A two-helix minibinder against a Saccharicrinis aurantiacus flavodoxin domain

The starting design was a 64-residue minibinder that laid two helices against a flavodoxin domain-containing protein from Saccharicrinis aurantiacus.

Target: MATAILYRSKHGTTLKAAQLIQAKLHDKIIDLYNLRHHRSLSIESYDTIIIGGSIHSGRLQSDLKRLMAKKQNELLTKKLGLFLCCMEEQPKSQHQFNQAFPEILRNHAICKSIMGGEFLLEEMNFAEKFLIKKAAGVTDSISKLKLEEIEYFAAKVNAS

Starting binder: MTLEEKERLLENYYNAEQFLEIKLREARESGAPPEQIGMLEFLLREIRKAVRRSRRSVAEGERQ

Predicted starting complex, target first:
Amino acid sequence: MATAILYRSKHGTTLKAAQLIQAKLHDKIIDLYNLRHHRSLSIESYDTIIIGGSIHSGRLQSDLKRLMAKKQNELLTKKLGLFLCCMEEQPKSQHQFNQAFPEILRNHAICKSIMGGEFLLEEMNFAEKFLIKKAAGVTDSISKLKLEEIEYFAAKVNAS
Amino acid sequence: MTLEEKERLLENYYNAEQFLEIKLREARESGAPPEQIGMLEFLLREIRKAVRRSRRSVAEGERQ
Repeated sequence: MATAILYRSKHGTTLKAAQLIQAKLHDKIIDLYNLRHHRSLSIESYDTIIIGGSIHSGRLQSDLKRLMAKKQNELLTKKLGLFLCCMEEQPKSQHQFNQAFPEILRNHAICKSIMGGEFLLEEMNFAEKFLIKKAAGVTDSISKLKLEEIEYFAAKVNAS
Repeated sequence: MTLEEKERLLENYYNAEQFLEIKLREARESGAPPEQIGMLEFLLREIRKAVRRSRRSVAEGERQ
């Protein structure tokens, strides 16, 4: 059996989550597809589809929304996993999830998870780092990636 | 910067933006000092500018 993990981000939290899921799945074929580089992707040969994304200015990444709209009927024939990476906590994170993924796909999915997020202070300039530390009271990069949730998600996919 | 590096920076700014939006909301709800709220508002505006610049940088790299 084969699984495809579809995401849109070369780096960051979503890629980390996708790679951790890939490492924990038992299928012999587990392919990662960054939709930036696979605009005409076929999912016909996969039994399980996992779609993961992040929030850009309050919305799920547009490439993922377009894929879900175009392939909705086919996705309904697959085992489907959905995950969102975001900095928000419950209950607002659930609202973001529900806005990101269409209800018909959410109802069909065998697993749904919110994986958290992170950002790296070292990627920012000195002035930005200084103000973030002072105004927000943080001393280091923020990682709220929920590793136990990622493990749970992968276990659900494996058990299905 | 390579296109890959531009995209990495953009993703990081999106996450920083989300974090600061959360911190500003929490500060307002808890009645934080106006000085702290003002600093968070200023910083969020600056991060949003960085997001816009980063998006343009990525778009330019894609056309290359």

Helix 1 made most of the contacts, running from the target's His11 and Arg36, past His56, to a hydrophobic patch around Met87 and Phe119. Helix 2 leaned on the target helix bearing Leu131, Ile132 and Ala135. All structures and binding effects here were computed rather than measured, and may be mistaken. Each trial mutated the template, meaning the best binder so far.

Trial 1. R8K and N15T, both in helix 1, were expected to help binding. Lys8 kept the arginine's salt bridge to the target's Glu123. Thr15 still sat against the target's Met87, Glu118 and Phe119 but gave up the asparagine's hydrogen bond to the Glu118 backbone. A compact, less polar residue may have suited that partly greasy site, though either mutation could have been responsible. Both entered the template.

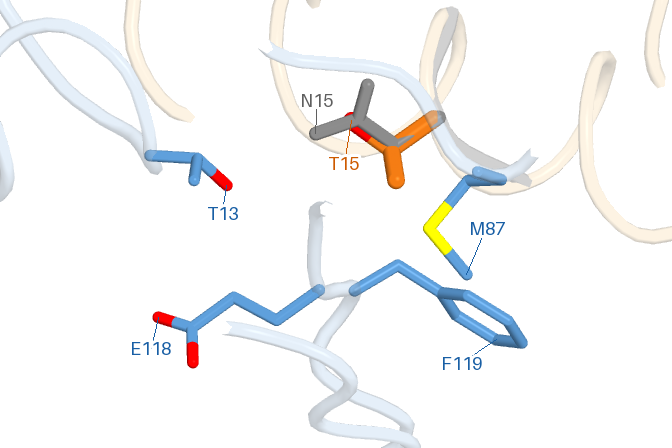
N15T beside the target's Met87, Glu118 and Phe119, with the old side chain gray, the new one orange and target residues blue. These views use one predicted model apiece and draw its polar contacts as dashes; a bond that most other predictions lack is treated as absent in the text.

Trial 2. L40F and L43I in helix 2 left predicted binding about the same. Phe40 touched the target's Ala135 and Ala136, and Ile43 its Leu131 and Ile132, just as the leucines had. These hydrophobic swaps seemed tolerated, but were not kept.

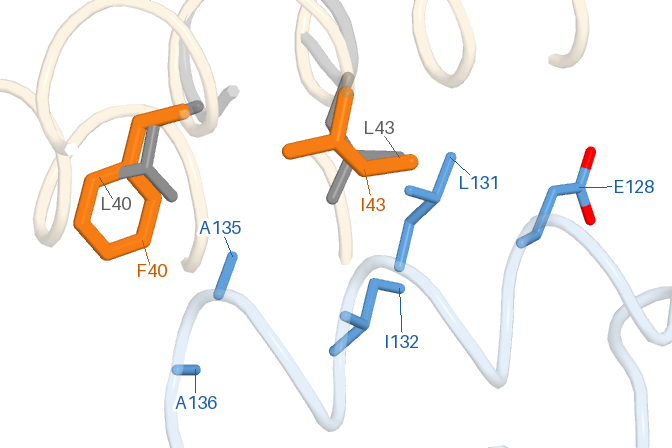
L43I and L40F with the target's Leu131, Ile132, Ala135 and Ala136.

Trial 3. E4R, K8R and L43D were expected to hurt badly. The binder could no longer be placed reliably, so there were no new contacts to read. Arg8 merely restored the starting residue, and Arg4 reversed a charge beside the target's His11. My suspicion fell on Asp43, which put a carboxylate where leucine had covered the target's Leu131 and Ile132.

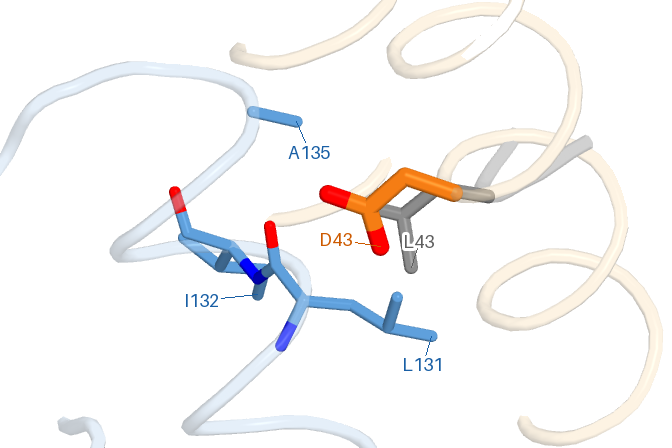
L43D with the target's Leu131, Ile132 and Ala135.

Trial 4. With L3M, Y13I and Q18M, the expected harm was again severe, and the binding mode became uncertain. The binder's Leu3 had been marginal, but its Tyr13 had hydrogen-bonded to the target's Glu128, and its Gln18 to the backbone of the target's Ile55 and Met87. Neither replacement could make those bonds, which plausibly had held helix 1 in register.

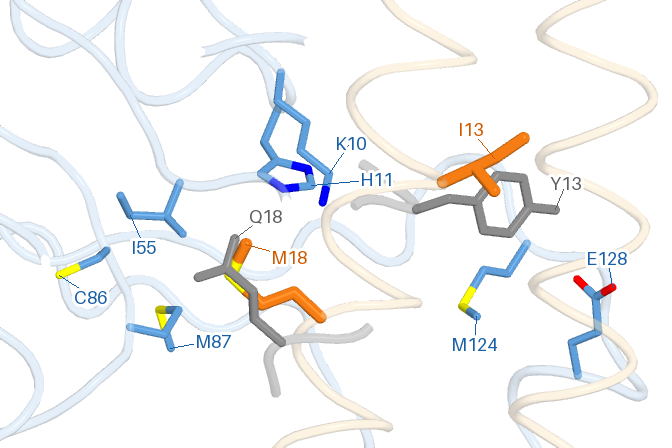
Q18M and Y13I with the target's Ile55, Met87, Met124 and Glu128.

Trial 5. E4V, E7Q and Q36Y were expected to hurt. Val4 stayed against the target's His11 without the former hydrogen bond, while Gln7 traded a salt bridge with the target's Arg36 for contact with Lys10. In helix 2, Tyr36 gained a hydrogen bond to the backbone of the target's Ala135, apparently too little to compensate.

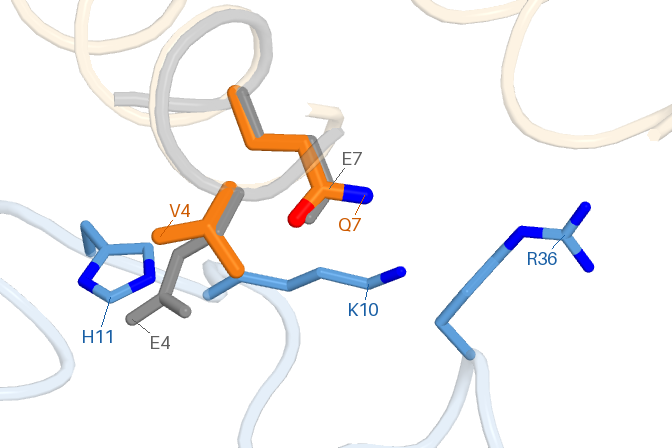
E7Q and E4V with the target's Lys10, His11 and Arg36.

Trial 6. The pair E7R and F19Y was also expected to hurt. Arg7 replaced the salt bridge with a positive charge near the target's Lys10 and Arg36. Tyr19 remained among the target's Met87, Phe119, Val138 and Ile142, but lost Ala136 and brought a hydroxyl into nonpolar surroundings. Either could have carried the cost.

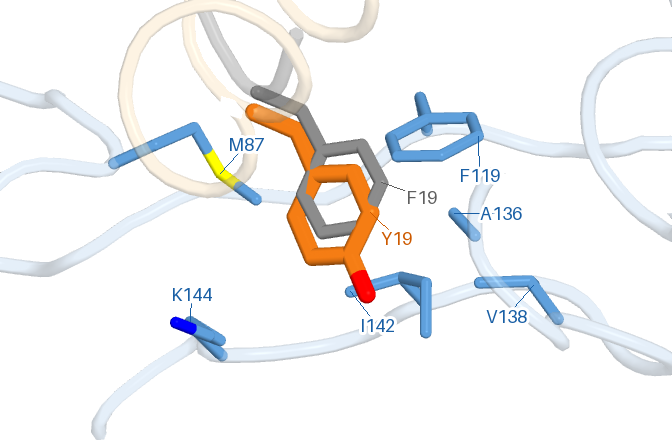
F19Y among the target's Met87, Phe119, Ala136, Val138 and Ile142.

Trial 7. A16I and M39L were expected to help. Alanine at position 16 had touched only the target's Phe119, whereas isoleucine also reached Met124, probably filling spare hydrophobic space. Leu39 preserved the methionine's contacts with the target's Lys134 and Ala135. The contacts pointed toward Ile16, although it was not tested alone, and both were carried forward.

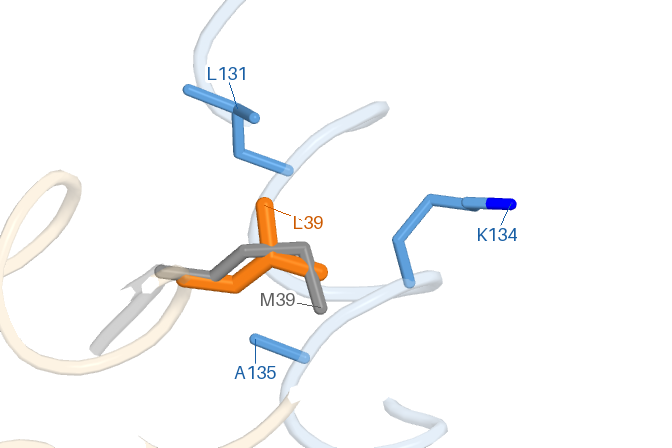
M39L with the target's Leu131, Lys134 and Ala135.

Trial 8. Combining E11A, F19Y and L39K was expected to hurt. Ala11 could not keep the glutamate's hydrogen bonds to the target's Ser54 and His56. Tyr19 lost the target's Ile132, which phenylalanine had reached in this template, and Lys39 lost contact with the target's Lys134, perhaps through repulsion.

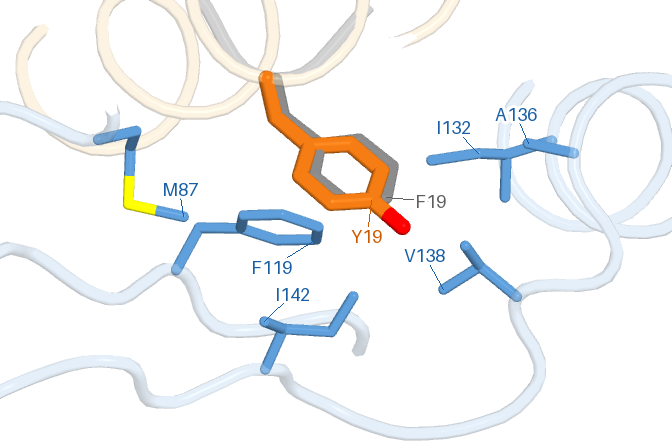
F19Y with the target's Met87, Phe119, Ile132, Val138 and Ile142.

Trial 9. L20V, F42K and E46V together were expected to help. Val46 met the target's Leu131, where glutamate had made no lasting contact, and Lys42 stayed on that leucine, presumably through its aliphatic stem. Val20 let go of the target's Ile132. Better coverage of Leu131, or removing an acid near the target's Glu128, might explain the gain. All three joined the template.

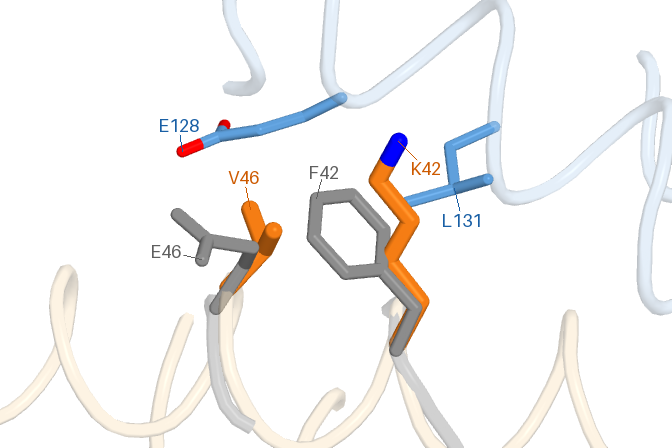
F42K and E46V with the target's Glu128 and Leu131.

Trial 10. E4M, L43F and V58H were expected to hurt a great deal. Met4 lost the hydrogen bond to the target's His11, and His58 only grazed the target's Arg8 and Arg36. Phe43 kept the target's Leu131 and Ile132 but shifted from Ala135 toward Met124 and Glu128, suggesting that the ring fitted poorly in the leucine's place.

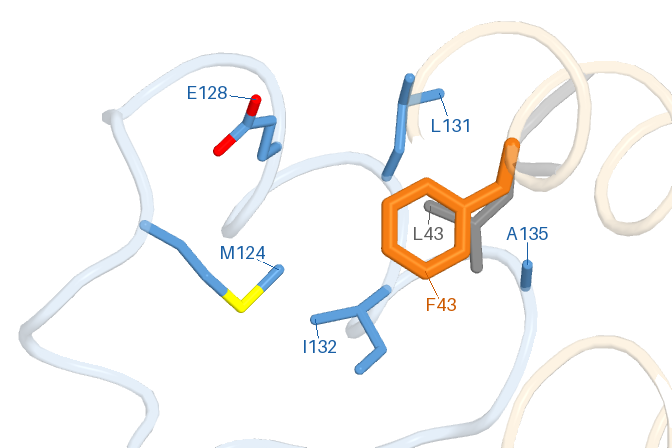
L43F with the target's Met124, Glu128, Leu131, Ile132 and Ala135.

Trial 11. Two charge reversals in helix 2, K42E and E62K, were expected to make little difference. Glu42 mostly withdrew from the target's Leu131, and Lys62 gave up a salt bridge with the target's Arg36 to sit near its Arg8. Those contacts therefore looked dispensable, but the template stayed unchanged.

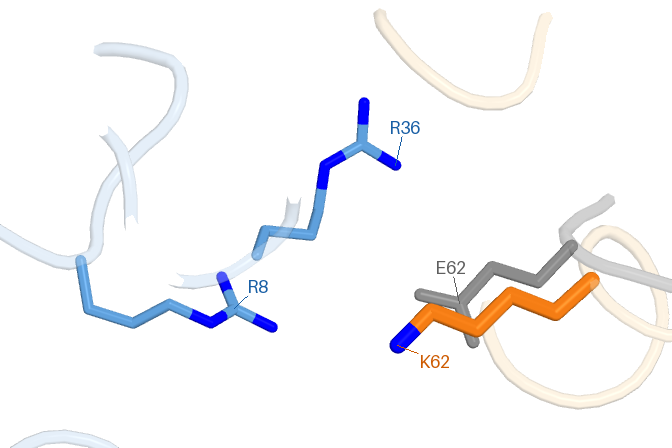
E62K with the target's Arg8 and Arg36.

Trial 12. E11S, K42F and L43A were expected to hurt. The short Ser11 bonded to the backbone of the target's His11 in place of Ser54 and His56. Phe42, the starting residue, still touched the target's Leu131, as did Ala43, but the alanine fell short of Ile132 and Ala135. Both truncations were plausible causes.

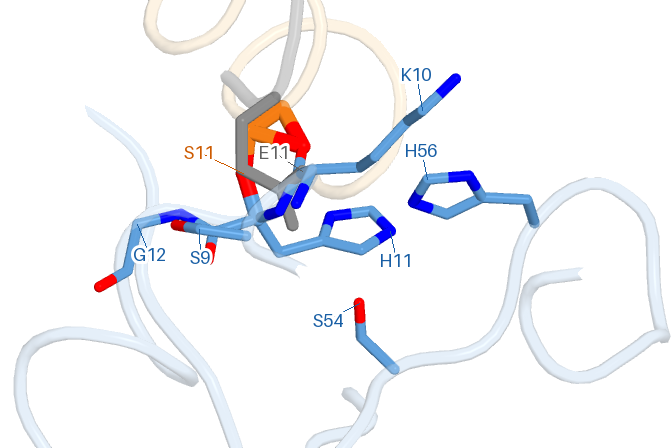
E11S with the target's His11, Ser54 and His56.

Trial 13. E4Y and V46R were expected neither to help nor to hurt, and were not adopted. Tyr4 only brushed the target's His11, so the glutamate's hydrogen bond appeared optional. Arg46 still lay on the target's Leu131, implying that this position did not strictly require valine.

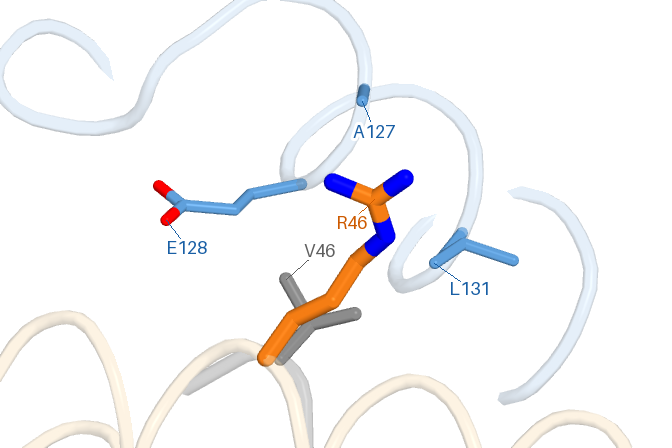
V46R with the target's Ala127, Glu128 and Leu131.

Trial 14. E17Q and L43Y were expected to hurt substantially. Gln17 retained the hydrogen bond to the target's Ser57. Tyr43 found the backbone of the target's Glu128 but left Ala135, while the binder's Leu39 and Lys42 lost the target's Lys134 and Leu131, respectively. As with phenylalanine, the ring may have pushed helix 2 out of its seat.

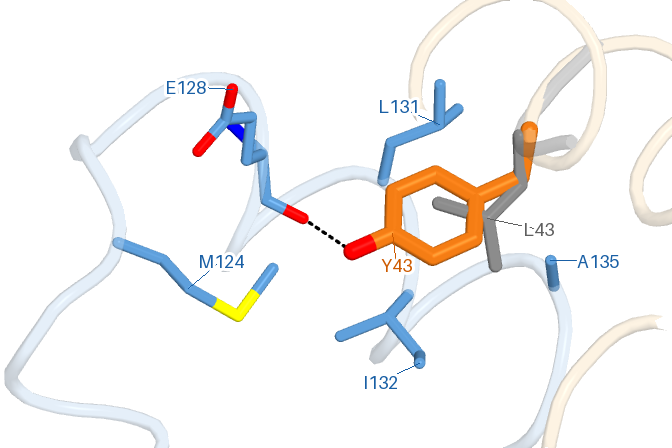
L43Y with the target's Glu128, Leu131, Ile132 and Ala135.

Trial 15. For E4D and K23A, predicted binding was essentially unchanged. Asp4 exchanged the hydrogen bond to the target's His11 for a salt bridge with Lys10, apparently an even trade. Binder position 23 had no persistent contact before or after. Neither mutation was retained.

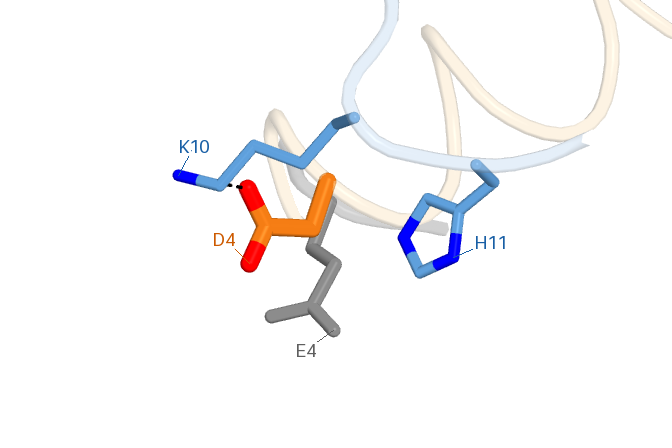
E4D with the target's Lys10 and His11.

Trial 16. Q18K and L40F were expected to hurt. Lys18 formed a salt bridge with the target's Glu88 but abandoned the glutamine's hydrogen bonds to the Ile55 and Met87 backbone. Phe40 added contact with the target's Ala136 and had seemed harmless in trial 2, making the loss of the glutamine's amide the likelier cause.

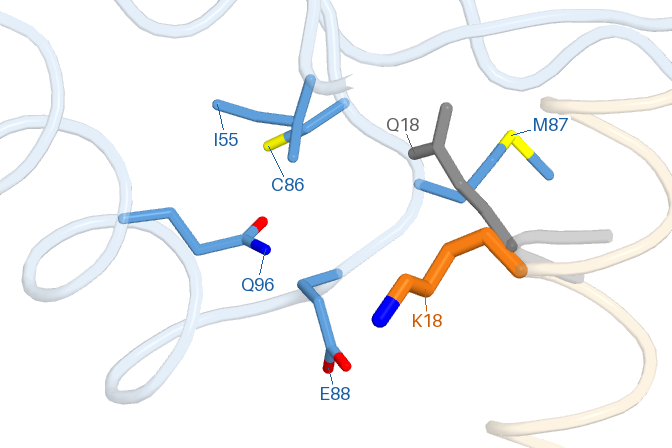
Q18K with the target's Ile55, Met87 and Glu88.

Trial 17. I16F, Q36W and R55E were expected to hurt heavily. Binder positions 36 and 55 had little contact before or after. Phe16 reached beyond the target's Phe119 and Met124 to Ile132, but the neighboring binder Thr15 lost its packing against the target's Glu118 and Phe119, despite gaining a backbone hydrogen bond. The ring may have overfilled the site.

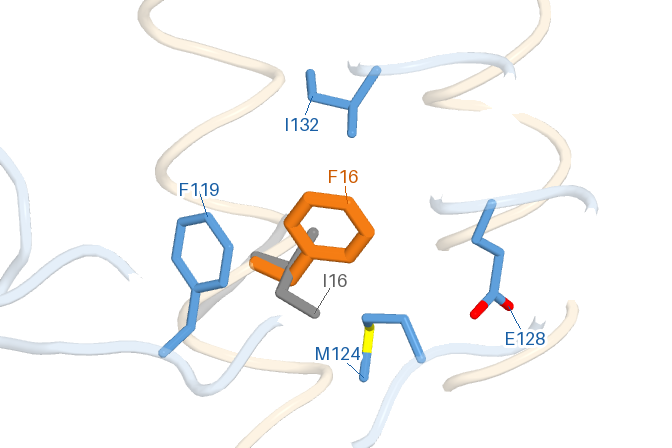
I16F with the target's Phe119, Met124 and Ile132.

Trial 18. From E7K, T15Y and I47Y, the expected harm was large. Lys7 replaced a salt bridge with a like charge beside the target's Arg36, and Tyr47 settled on the target's Met124 and Glu128. Tyr15 extended to the target's Thr13, Cys85 and Ser54, but lost Phe119. The binder's Glu11 and Glu17 also lost contacts with the target's His56 and Ser57, hinting that the added bulk had displaced helix 1.

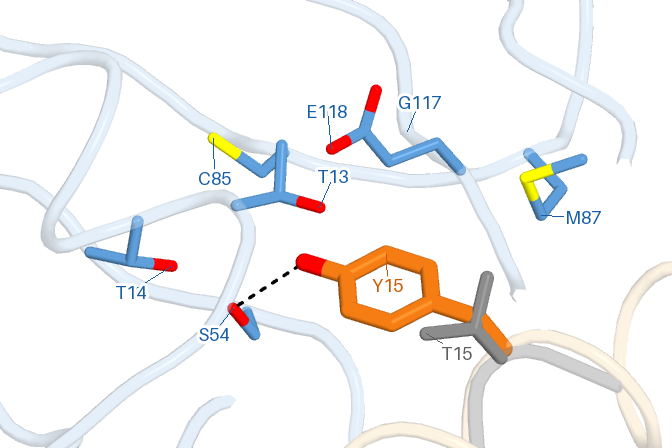
T15Y with the target's Thr13, Ser54, Cys85, Met87 and Glu118.

Trial 19. F19Y with L43A was expected to hurt. Tyr19 lost the target's Met87 and Ile132, and Ala43 retained only the target's Leu131. The binder's Ile16 picked up Ile132, but the hydrophobic center was probably still less well packed.

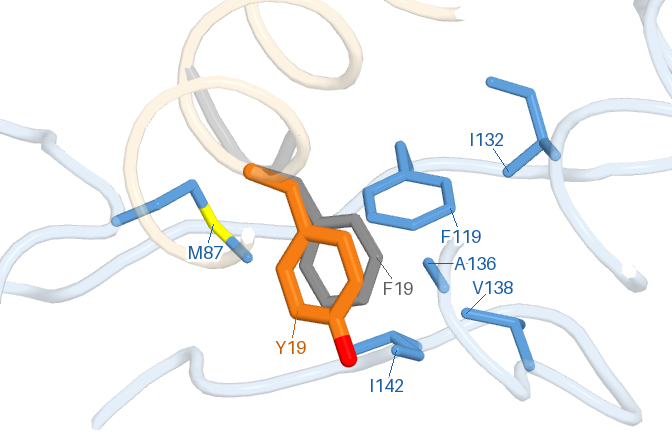
F19Y with the target's Met87, Phe119, Ile132, Val138 and Ile142.

The best design overall came from trial 9 and carried R8K, N15T, A16I, L20V, M39L, F42K and E46V. It was predicted to bind far better than the start, with a confidently modelled interface.

Final binder: MTLEEKEKLLENYYTIEQFVEIKLREARESGAPPEQIGLLEKLLRVIRKAVRRSRRSVAEGERQ

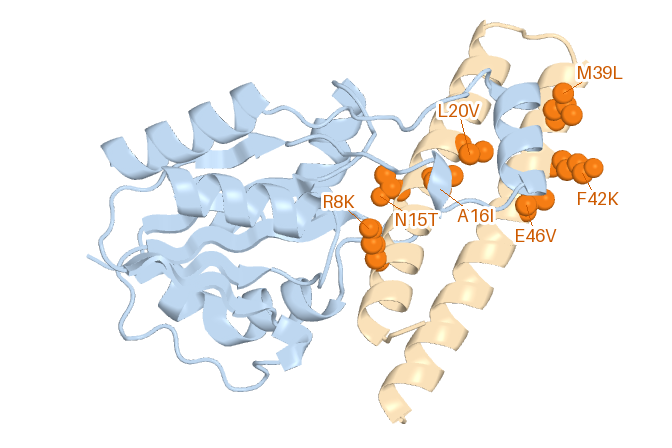
The final complex, with the target pale blue, the binder pale orange and side chains that differ from the start as orange spheres.

Since mutations always came in groups, the preferences at single positions remained inferences. The predictions favored a closely fitted hydrophobic center on the binder: compact Thr15 and Ile16 against the target's Phe119, Phe19 among its Met87, Ile132, Val138 and Ile142, and leucine or isoleucine at position 43 on its Leu131 and Ile132. Binder Leu39 and Val46 covered the edges of that patch.

Around this center, they favored keeping the binder's polar anchors: Glu7 for the target's Arg36, Glu11 for Ser54 and His56, Tyr13 for Glu128, and Gln18 for the Ile55 and Met87 backbone. Binder positions 4, 23, 40, 42, 46 and 62 tolerated some variation. The changes to avoid, by these predictions, were aromatic rings at binder positions 15, 16 and 43, alanine or aspartate at 43, tyrosine at 19, and loss or reversal of the negative charge at 7.